# Design review: a helical minibinder against a Bifidobacterium DUF3800 protein

## The starting design and how it sits

The target is a DUF3800 domain-containing protein from Bifidobacterium, possibly represented here by a single domain. The binder is a 64-residue miniprotein.

Target sequence: MATAWGDESVRKSNVPESMYLMGACVCDLDEDFTRSRLNTVKPRDASKLHWRDMQPKLRFKAIDAISGLGLTHVIVAAIPLGDWNTAERARRKCLETLLPVLEREYSVDRLVLERRDKAQDARDIRFIDALRSRRFIDSIRVDLVAGAADARLWLPDQLLGSYGDWRAGEHQYDGFLASVRAIVISAG

Starting design: DEIKEELEESRKLLSYLASIGSMPDFSPADKEVARKIMAGEIVSLAELDAVIWKLDRALDRAQQ

A model of the two together, with the target as the first chain:
Amino acid sequence: MATAWGDESVRKSNVPESMYLMGACVCDLDEDFTRSRLNTVKPRDASKLHWRDMQPKLRFKAIDAISGLGLTHVIVAAIPLGDWNTAERARRKCLETLLPVLEREYSVDRLVLERRDKAQDARDIRFIDALRSRRFIDSIRVDLVAGAADARLWLPDQLLGSYGDWRAGEHQYDGFLASVRAIVISAG
Amino acid sequence: DEIKEELEESRKLLSYLASIGSMPDFSPADKEVARKIMAGEIVSLAELDAVIWKLDRALDRAQQ
Repeated sequence: MATAWGDESVRKSNVPESMYLMGACVCDLDEDFTRSRLNTVKPRDASKLHWRDMQPKLRFKAIDAISGLGLTHVIVAAIPLGDWNTAERARRKCLETLLPVLEREYSVDRLVLERRDKAQDARDIRFIDALRSRRFIDSIRVDLVAGAADARLWLPDQLLGSYGDWRAGEHQYDGFLASVRAIVISAG
Repeated sequence: DEIKEELEESRKLLSYLASIGSMPDFSPADKEVARKIMAGEIVSLAELDAVIWKLDRALDRAQQ
């Protein structure tokens, strides 16, 4: 059984359609190894790799390094965002799609996500419990953790950043993204 | 902030589903929560989440 590390992103500008992205990297590497590997490309003055803060040359180097780790990557893209699909509704649709795929197809028993505020986290937990009680998922657990401290959470941030840029018309990540499992769903 | 936006979406969804005859199979408790949402009254998170689950299912069915 494996651990996945996840993140979410909303992309509204410079794309053909606004989208909600939820991604996961199946990664059983330890935190120290992951941090050491990513620190070779992370700026010294930054506390983490965060796609939005990175220049294009650094983005390419980061994706090259991550590609070299040979991890499994899954993205659920809920498109388009509109009248019936607030970020929270899109998030629920992404979780409903992503969690069964991780559990059934990739033998993941644990997904780690960064904490949000207390009310948002409580709602996520109740929704995931509803998915389990209704047999959408079996035993996969979702753990909500403090952000930037764990370098393994930097992996899905980079995954979603590169995918979002690709949706915006960039092609420099085609090699990496060809290996990514991308699932496009209606945001509702 | 995010909850406020979702409450407004839920109000719009309720109106839409009613207009097309596709309302969820609401329990009496759910109907009271739906009334509160339409009236702009205070709703607990647990009440909101239960109604939202059914709204999501109903919208998905209406869009098939």

All structures and effects on binding described here come from a structure prediction model, so they are plausible guesses and not measurements.

The binder meets the target with its first and third helices. On helix 1, Glu5 and Glu9 rest against target Thr86, while Lys12, Leu13 and Tyr16 gather around Trp84 in the same target loop. Binder Glu6 forms salt bridges with target Arg92 and Arg123.

Helix 3 lies across the target's helices, where binder Asp49, Asp56 and Asp60 meet a run of basic side chains and binder Arg57 pairs with target Glu96. Among these charges, binder Trp53 sits on a largely hydrophobic patch. Each variant below is made from the running best, initially this design, and compared with it.

## The two ends of the binder

The first variant has isoleucine in place of Glu2 and phenylalanine in place of Tyr16. Predicted binding is essentially unchanged. Glu2, in the binder's opening loop, lies near the like-charged target Glu88, whereas isoleucine leans on target Ala119 and Gln120. Phenylalanine keeps the tyrosine's contact with target Trp84, suggesting that the hydroxyl is dispensable there. Trading a possible repulsion for packing brings no clear net gain in this pair, and the starting design remains the running best.

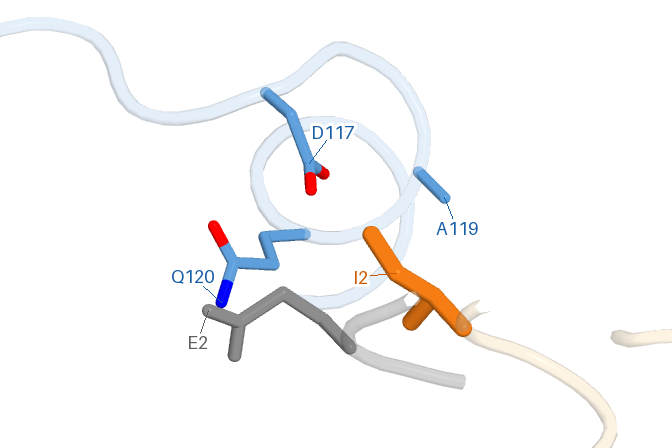
Isoleucine in place of Glu2 near target Asp117, Ala119 and Gln120, with the old binder laid onto the new pose, the old side chain gray, the new one orange and target residues blue. Dashes in these pictures mark polar contacts in a single prediction; only those that persist from model to model count as bonds in the text.

With arginine in place of Glu2, predicted affinity decreases. Reversing a charge next to target Glu88 could in principle create an attraction, but the model no longer places the binder reliably. One possible reason is that the wider site is rich in arginine and unwelcoming to another positive charge. Glu2 stays.

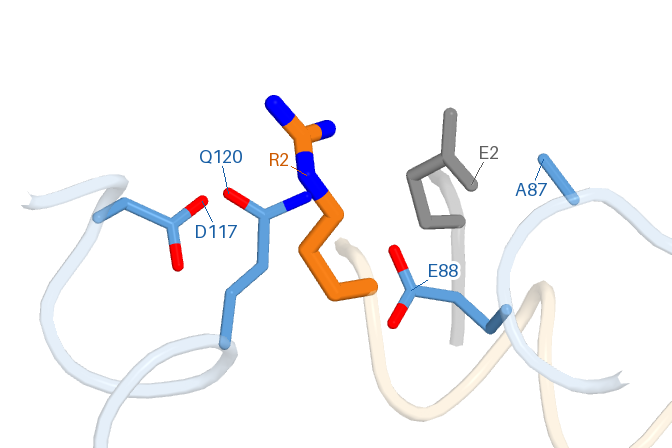
Arginine in place of Glu2, shown with target Ala87, Glu88, Asp117 and Gln120.

Isoleucine in place of Lys12, together with threonine in place of Gln63, has a strongly negative predicted effect. In the running best, Lys12 lies against target Trp84, and Gln63, at the end of helix 3, hydrogen-bonds to the backbone of target Gly188. The variant has no dependable pose to compare. Both new residues branch at the beta carbon, which can strain a helix, but the loss cannot be assigned to either, and neither is kept.

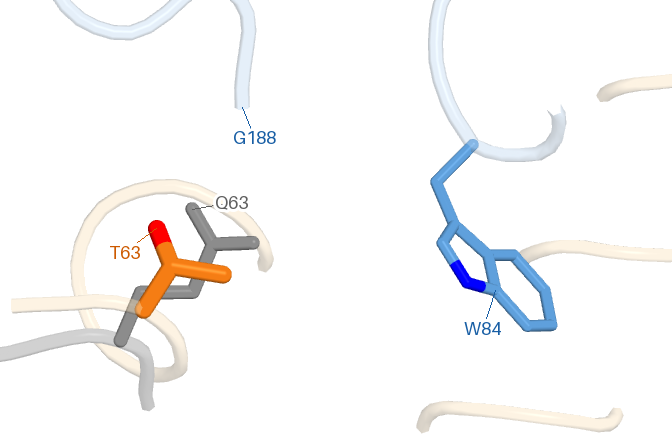
Threonine in place of Gln63, with target Trp84 and Gly188.

## The charged center and the hydrophobic patch

The next variant puts proline in place of Glu6 and glutamate in place of Asp56, and is expected to reduce affinity sharply. Glu6 bridges to target Arg92 and Arg123, and Asp56 to target Arg89 and Arg92. After the replacements, the binder's position is uncertain. Proline removes a charge and may distort helix 1, while glutamate keeps its charge but holds it farther out. Either could contribute, and both are discarded.

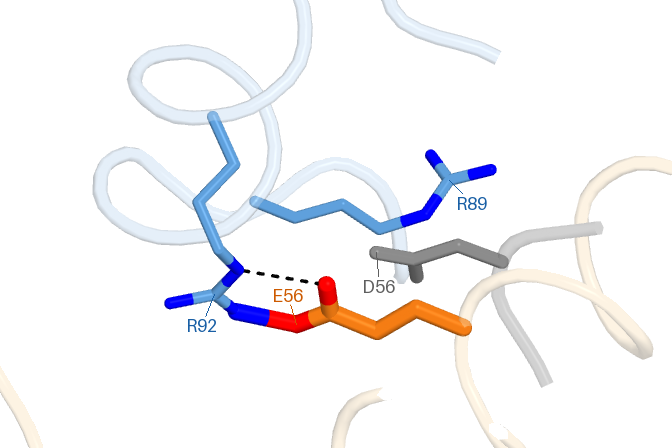
Glutamate in place of Asp56, beside target Arg89 and Arg92.

Glutamate in place of Trp53 greatly reduces predicted binding. The tryptophan, in the middle of helix 3, nestles against target Phe127, Ala130, Leu131, Arg134 and Phe136, and without it no convincing complex forms in the model. Because this replacement stands alone, it points to a real need at this position: a small charged group presumably cannot cover the nonpolar surface as an indole ring does, however basic the surroundings. Trp53 is retained.

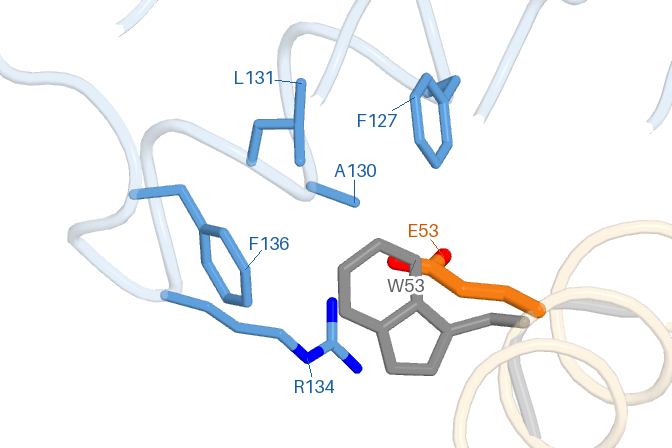
Glutamate in place of Trp53, laid onto the earlier pose, with target Phe127, Ala130, Leu131, Arg134 and Phe136.

## The target loops and the neighboring arginines

Aspartate in place of Glu9 comes with valine in place of Gln63, and predicted affinity increases. Glu9 hydrogen-bonds to target Thr86, whereas the shorter aspartate only grazes that residue and Trp84. Valine still packs against target Gly188 but gives up the glutamine's hydrogen bond. Elsewhere, binder Glu6 gains packing on target Arg123, and binder Ile52 on target Arg92. The local contacts do not explain the gain, which may reflect better overall seating. Both replacements enter the running best.

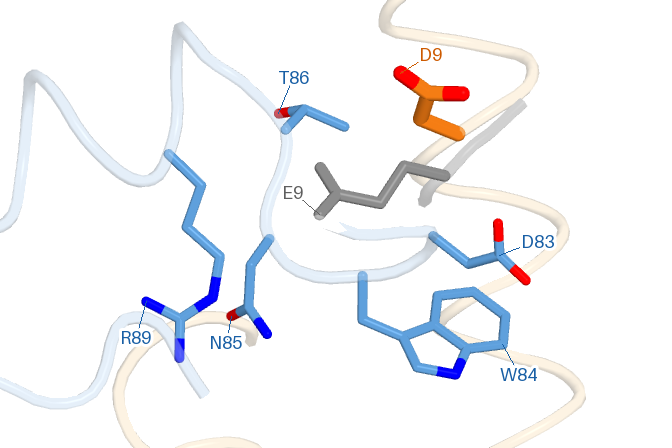
Aspartate in place of Glu9, with target Asp83, Trp84, Asn85, Thr86 and Arg89.

For leucine in place of both Glu2 and Asp9, the predicted effect is negative. Glu2, now close to the acidic target Asp117, gives way to a side chain that merely brushes the target, while Leu9 settles against target Trp84. Helix 3 gains some packing, including Arg57 on target Phe136, but Ile52 leaves target Arg92 and Trp53 leaves target Ala130. The new nonpolar contacts may not repay those losses and the removal of two acids. The running best is unchanged.

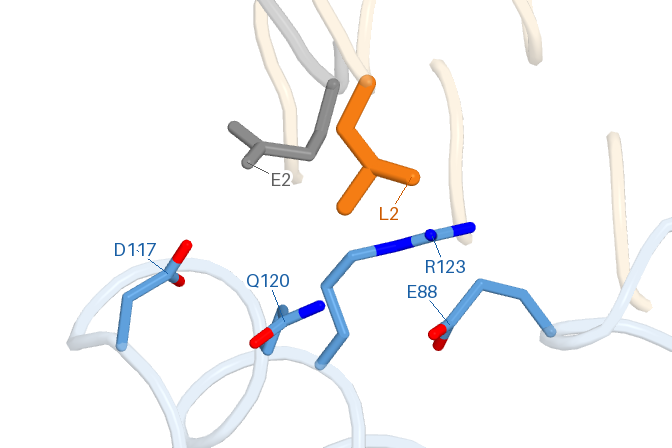
Leucine in place of Glu2, near target Glu88, Asp117, Gln120 and Arg123.

Lysine in place of Glu6 and glutamine in place of Leu45 together lower predicted affinity steeply. Both original residues lie against target Arg123, one from each helix, and Glu6 also forms a salt bridge with it. The model cannot settle on a placement for the variant. Lysine plausibly turns attraction into repulsion, although the loss of leucine's nonpolar surface may matter too. The pair is dropped.

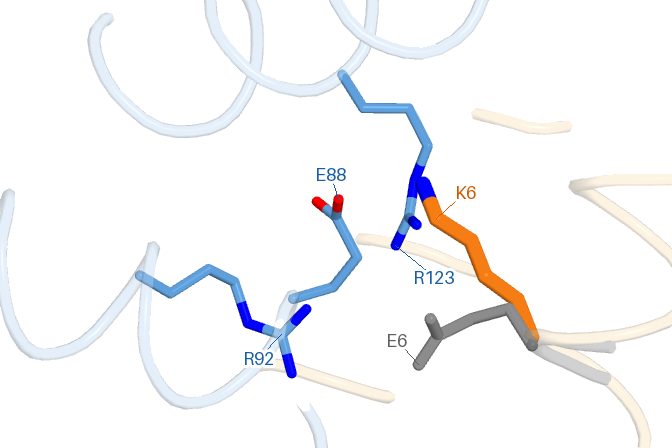
Lysine in place of Glu6, laid onto the earlier pose, with target Glu88, Arg92 and Arg123.

With isoleucine in place of Leu13 and proline in place of Asp56, predicted binding is much reduced. Leu13 touches target Trp84 and Asp56 pairs with target Arg92 in the running best, but the variant's contacts are too uncertain to read. Proline inside helix 3 is a likely liability, since it removes both a carboxylate and a backbone hydrogen-bond donor. The isoleucine may add to the damage, and neither goes forward.

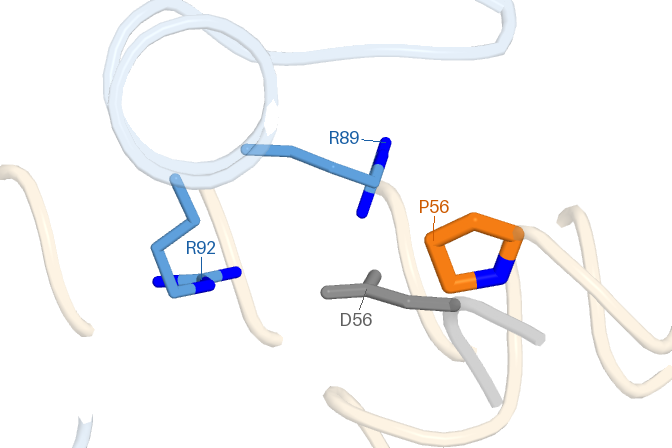
Proline in place of Asp56, shown with target Arg89 and Arg92.

Another variant carries phenylalanine in place of Lys12 and proline in place of Leu13. Its predicted effect is strongly negative. These neighbors on helix 1 both contact target Trp84, and replacing them leaves no trustworthy pose. Phenylalanine could in principle stack on a tryptophan, but an adjacent proline probably disrupts the helix that would present it. Lys12 and Leu13 remain.

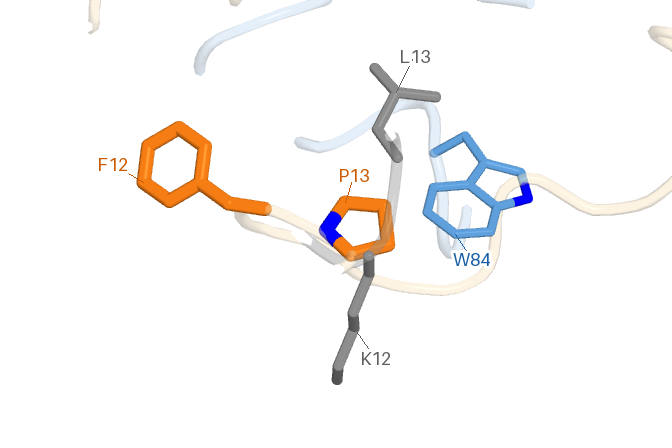
Phenylalanine in place of Lys12 and proline in place of Leu13, laid onto the earlier pose beside target Trp84.

Glutamine in place of Glu6, combined with threonine in place of Asp49, is expected to reduce affinity greatly. Glu6 forms a salt bridge with target Arg123, and Asp49 reaches from helix 3 to both target Arg123 and Arg126. With neutral residues at these positions, the binder has no well-defined seat. This suggests that polarity alone cannot stand in for charge at one or both positions, and both acids stay.

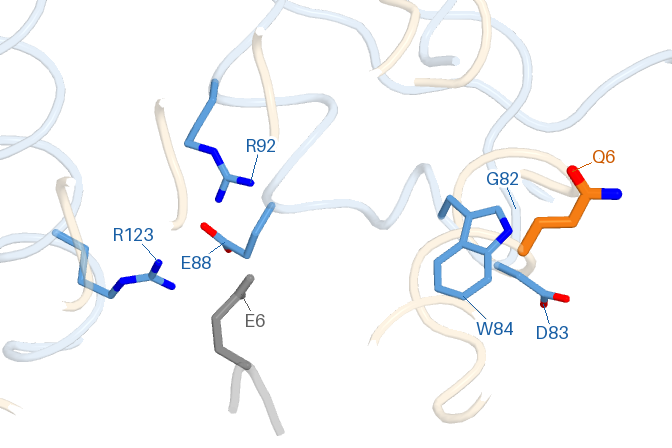
Glutamine in place of Glu6, laid onto the earlier pose, with target Gly82, Asp83, Trp84, Glu88, Arg92 and Arg123.

## Along helix 1

With alanine in place of Ser10, predicted binding is improved. Neither side chain makes a consistent contact with the target, yet the binder shifts. Its Glu6 gains a salt bridge to target Arg126, while Lys12 comes off target Trp84 and Asp49 loses its bridge to target Arg123. The benefit is probably indirect: alanine favors a helix more than serine does and may steady helix 1 or adjust its packing. Ala10 joins the running best.

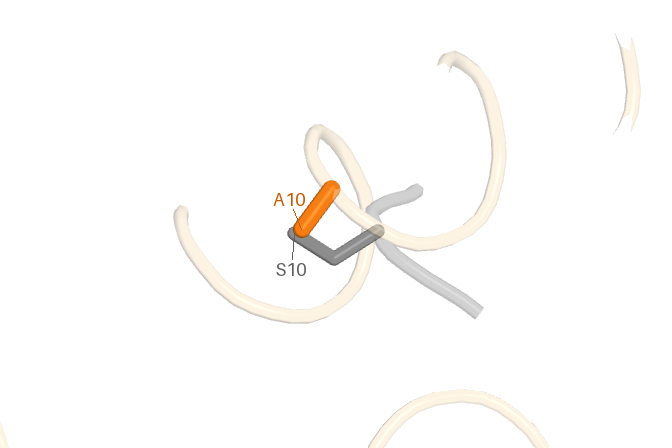
Alanine in place of Ser10, with no target residue near enough to be drawn.

Methionine in place of Glu2 and glutamine in place of Glu6 bring a large decrease in predicted affinity. Methionine packs against target Ala119, which Glu2 only skims. Glutamine preserves the packing on target Arg123 but loses the salt bridges to that residue and to target Arg126. The missing charge at position 6 is the likelier cause, in line with the earlier variants there, though none changes that position alone. The variant is set aside.

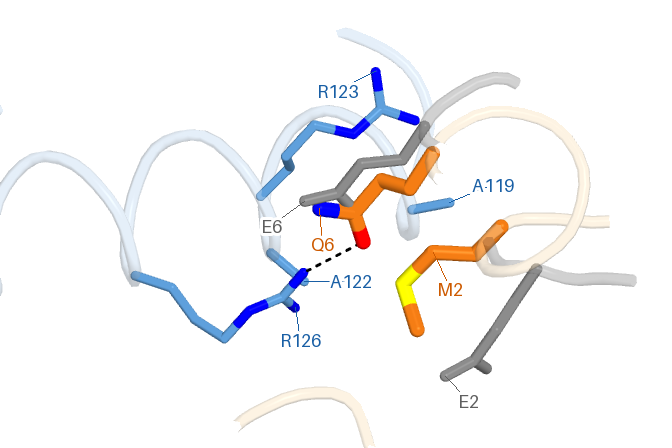
Glutamine in place of Glu6 and methionine in place of Glu2, with target Ala119, Ala122, Arg123 and Arg126.

The next pairing is isoleucine in place of Leu13 and phenylalanine in place of Tyr16, and predicted binding falls sharply. Both original side chains rest on target Trp84, and despite the conservative chemistry, the variant cannot be placed with confidence. Phe16 is tolerated in the first variant, so suspicion falls on Ile13, whose branching may fit the helix poorly. The backgrounds differ, however, so this remains an inference. Neither replacement is adopted.

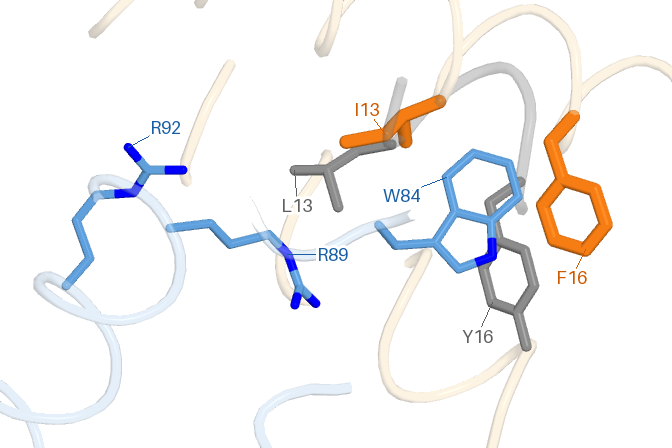
Isoleucine in place of Leu13 and phenylalanine in place of Tyr16, with target Trp84, Arg89 and Arg92.

## Both helices on the basic face

When asparagine stands in place of Asp49 and glycine in place of Asp56, the predicted effect is strongly negative. Asp49 pairs with target Arg126 in the running best, and Asp56 with target Arg89 and Arg92. The variant yields no reliable arrangement. Losing charge at two points along helix 3 is a plausible cause, and glycine may also loosen the helix. Both aspartates are kept.

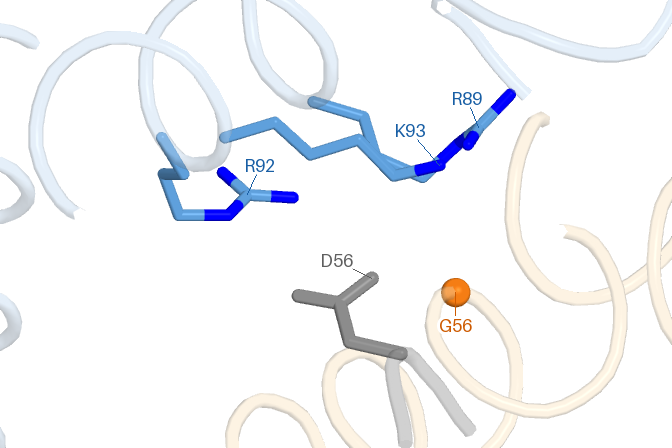
Glycine in place of Asp56, with target Arg89, Arg92 and Lys93.

Valine in place of Tyr16, along with isoleucine in place of Leu45, is expected to enhance affinity. Each keeps its predecessor's partner: Val16 lies on target Trp84 and Ile45 on target Arg126. Binder Lys12 gains contact with target Thr86, while Glu6 loses its bridge to target Arg123 and Leu59 parts from target Trp84. These exchanges do not clearly explain the gain, but position 16 evidently needs no aromatic ring in this model. Both replacements pass into the running best.

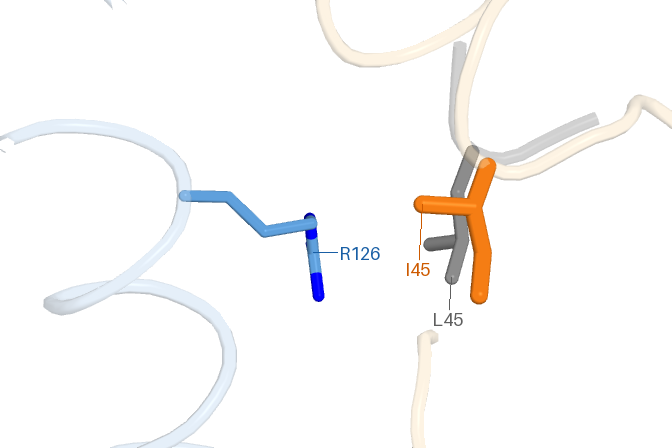
Isoleucine in place of Leu45, next to target Arg126.

With tyrosine in place of Asp9 and glutamate in place of Asp56, predicted affinity decreases greatly. By now Asp9 hydrogen-bonds to target Thr86 and forms a salt bridge with target Arg92, and tyrosine trades these for packing on target Arg89. Glu56 keeps the bridge to Arg92 but loses the one to Arg89. Binder Glu6 also switches from target Arg126 to Arg123, and Lys12 leaves target Thr86. The larger side chains seem to upset a closely fitted polar network, and neither is retained.

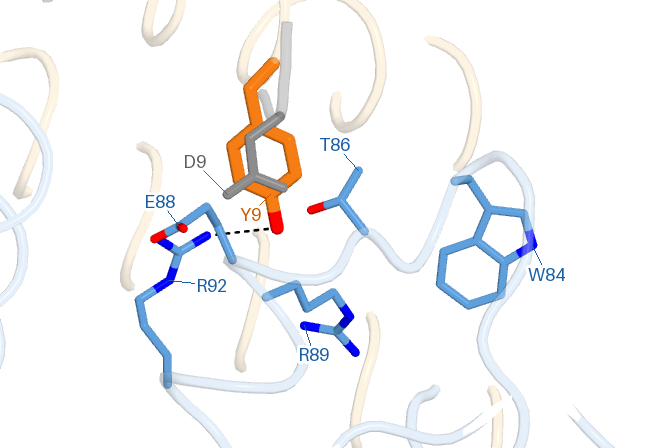
Tyrosine in place of Asp9, with target Trp84, Thr86, Glu88, Arg89 and Arg92.

Glutamine in place of Asp56, on its own, severely reduces predicted binding. The aspartate bridges target Arg89 and Arg92, and with a longer, neutral amide there the model finds no secure pose. This isolates a position otherwise changed only in pairs. Taken with the glutamate, proline and glycine variants, it suggests that these arginines favor a negative charge on a short side chain. Asp56 stays.

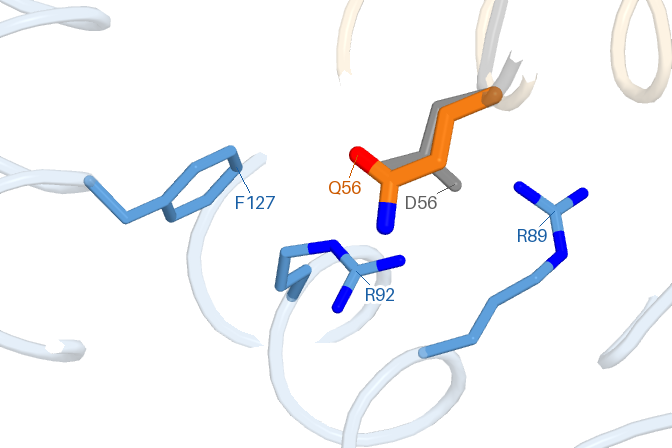
Glutamine in place of Asp56, laid onto the earlier pose, with target Arg89, Arg92 and Phe127.

## The whole interface

The best design overall has aspartate in place of Glu9, alanine in place of Ser10, valine in place of Tyr16, isoleucine in place of Leu45 and valine in place of Gln63. Its predicted binding is greatly improved over the start, and its interface is modelled with confidence.

Final design: DEIKEELEDARKLLSVLASIGSMPDFSPADKEVARKIMAGEIVSIAELDAVIWKLDRALDRAVQ

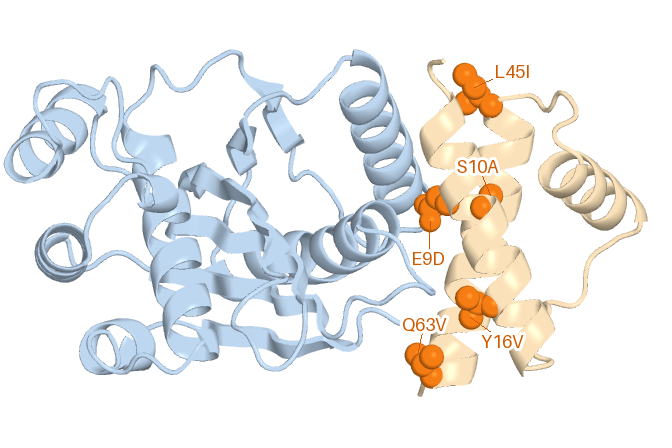
The final complex, with the target pale blue, the binder pale orange and the side chains that differ from the start as orange spheres.

## What this target wants from a binder

The predictions favor an acidic helical face built around a large hydrophobic anchor. The clearest evidence is for binder Trp53, on the patch around target Phe127, Leu131 and Phe136, and for binder Asp56, between target Arg89 and Arg92. A single replacement at either position is enough to cause a large predicted loss.

Paired replacements also support acids at binder positions 6 and 49, facing target Arg126, and aspartate at position 9, by target Thr86 and Arg92. Binder Asp60 pairs with target Arg89 and Lys93, and binder Arg57 with target Glu96, though neither is tested.

Around this core, the predictions favor compact nonpolar side chains on the binder: Val16 on target Trp84, Ile45 on target Arg126, Val63 on target Gly188, and Ala10 within helix 1. Only the alanine's benefit is shown in isolation. Lys12 and Leu13 are best left as they are on present evidence.

The modelled results argue against neutralizing or reversing the interface acids, lengthening Asp56, putting an acid on the hydrophobic patch, or placing proline or glycine in the contacting helices. They also give no reason to pursue extra contacts at binder position 2, where no variant with a hydrophobic or basic side chain improves predicted binding.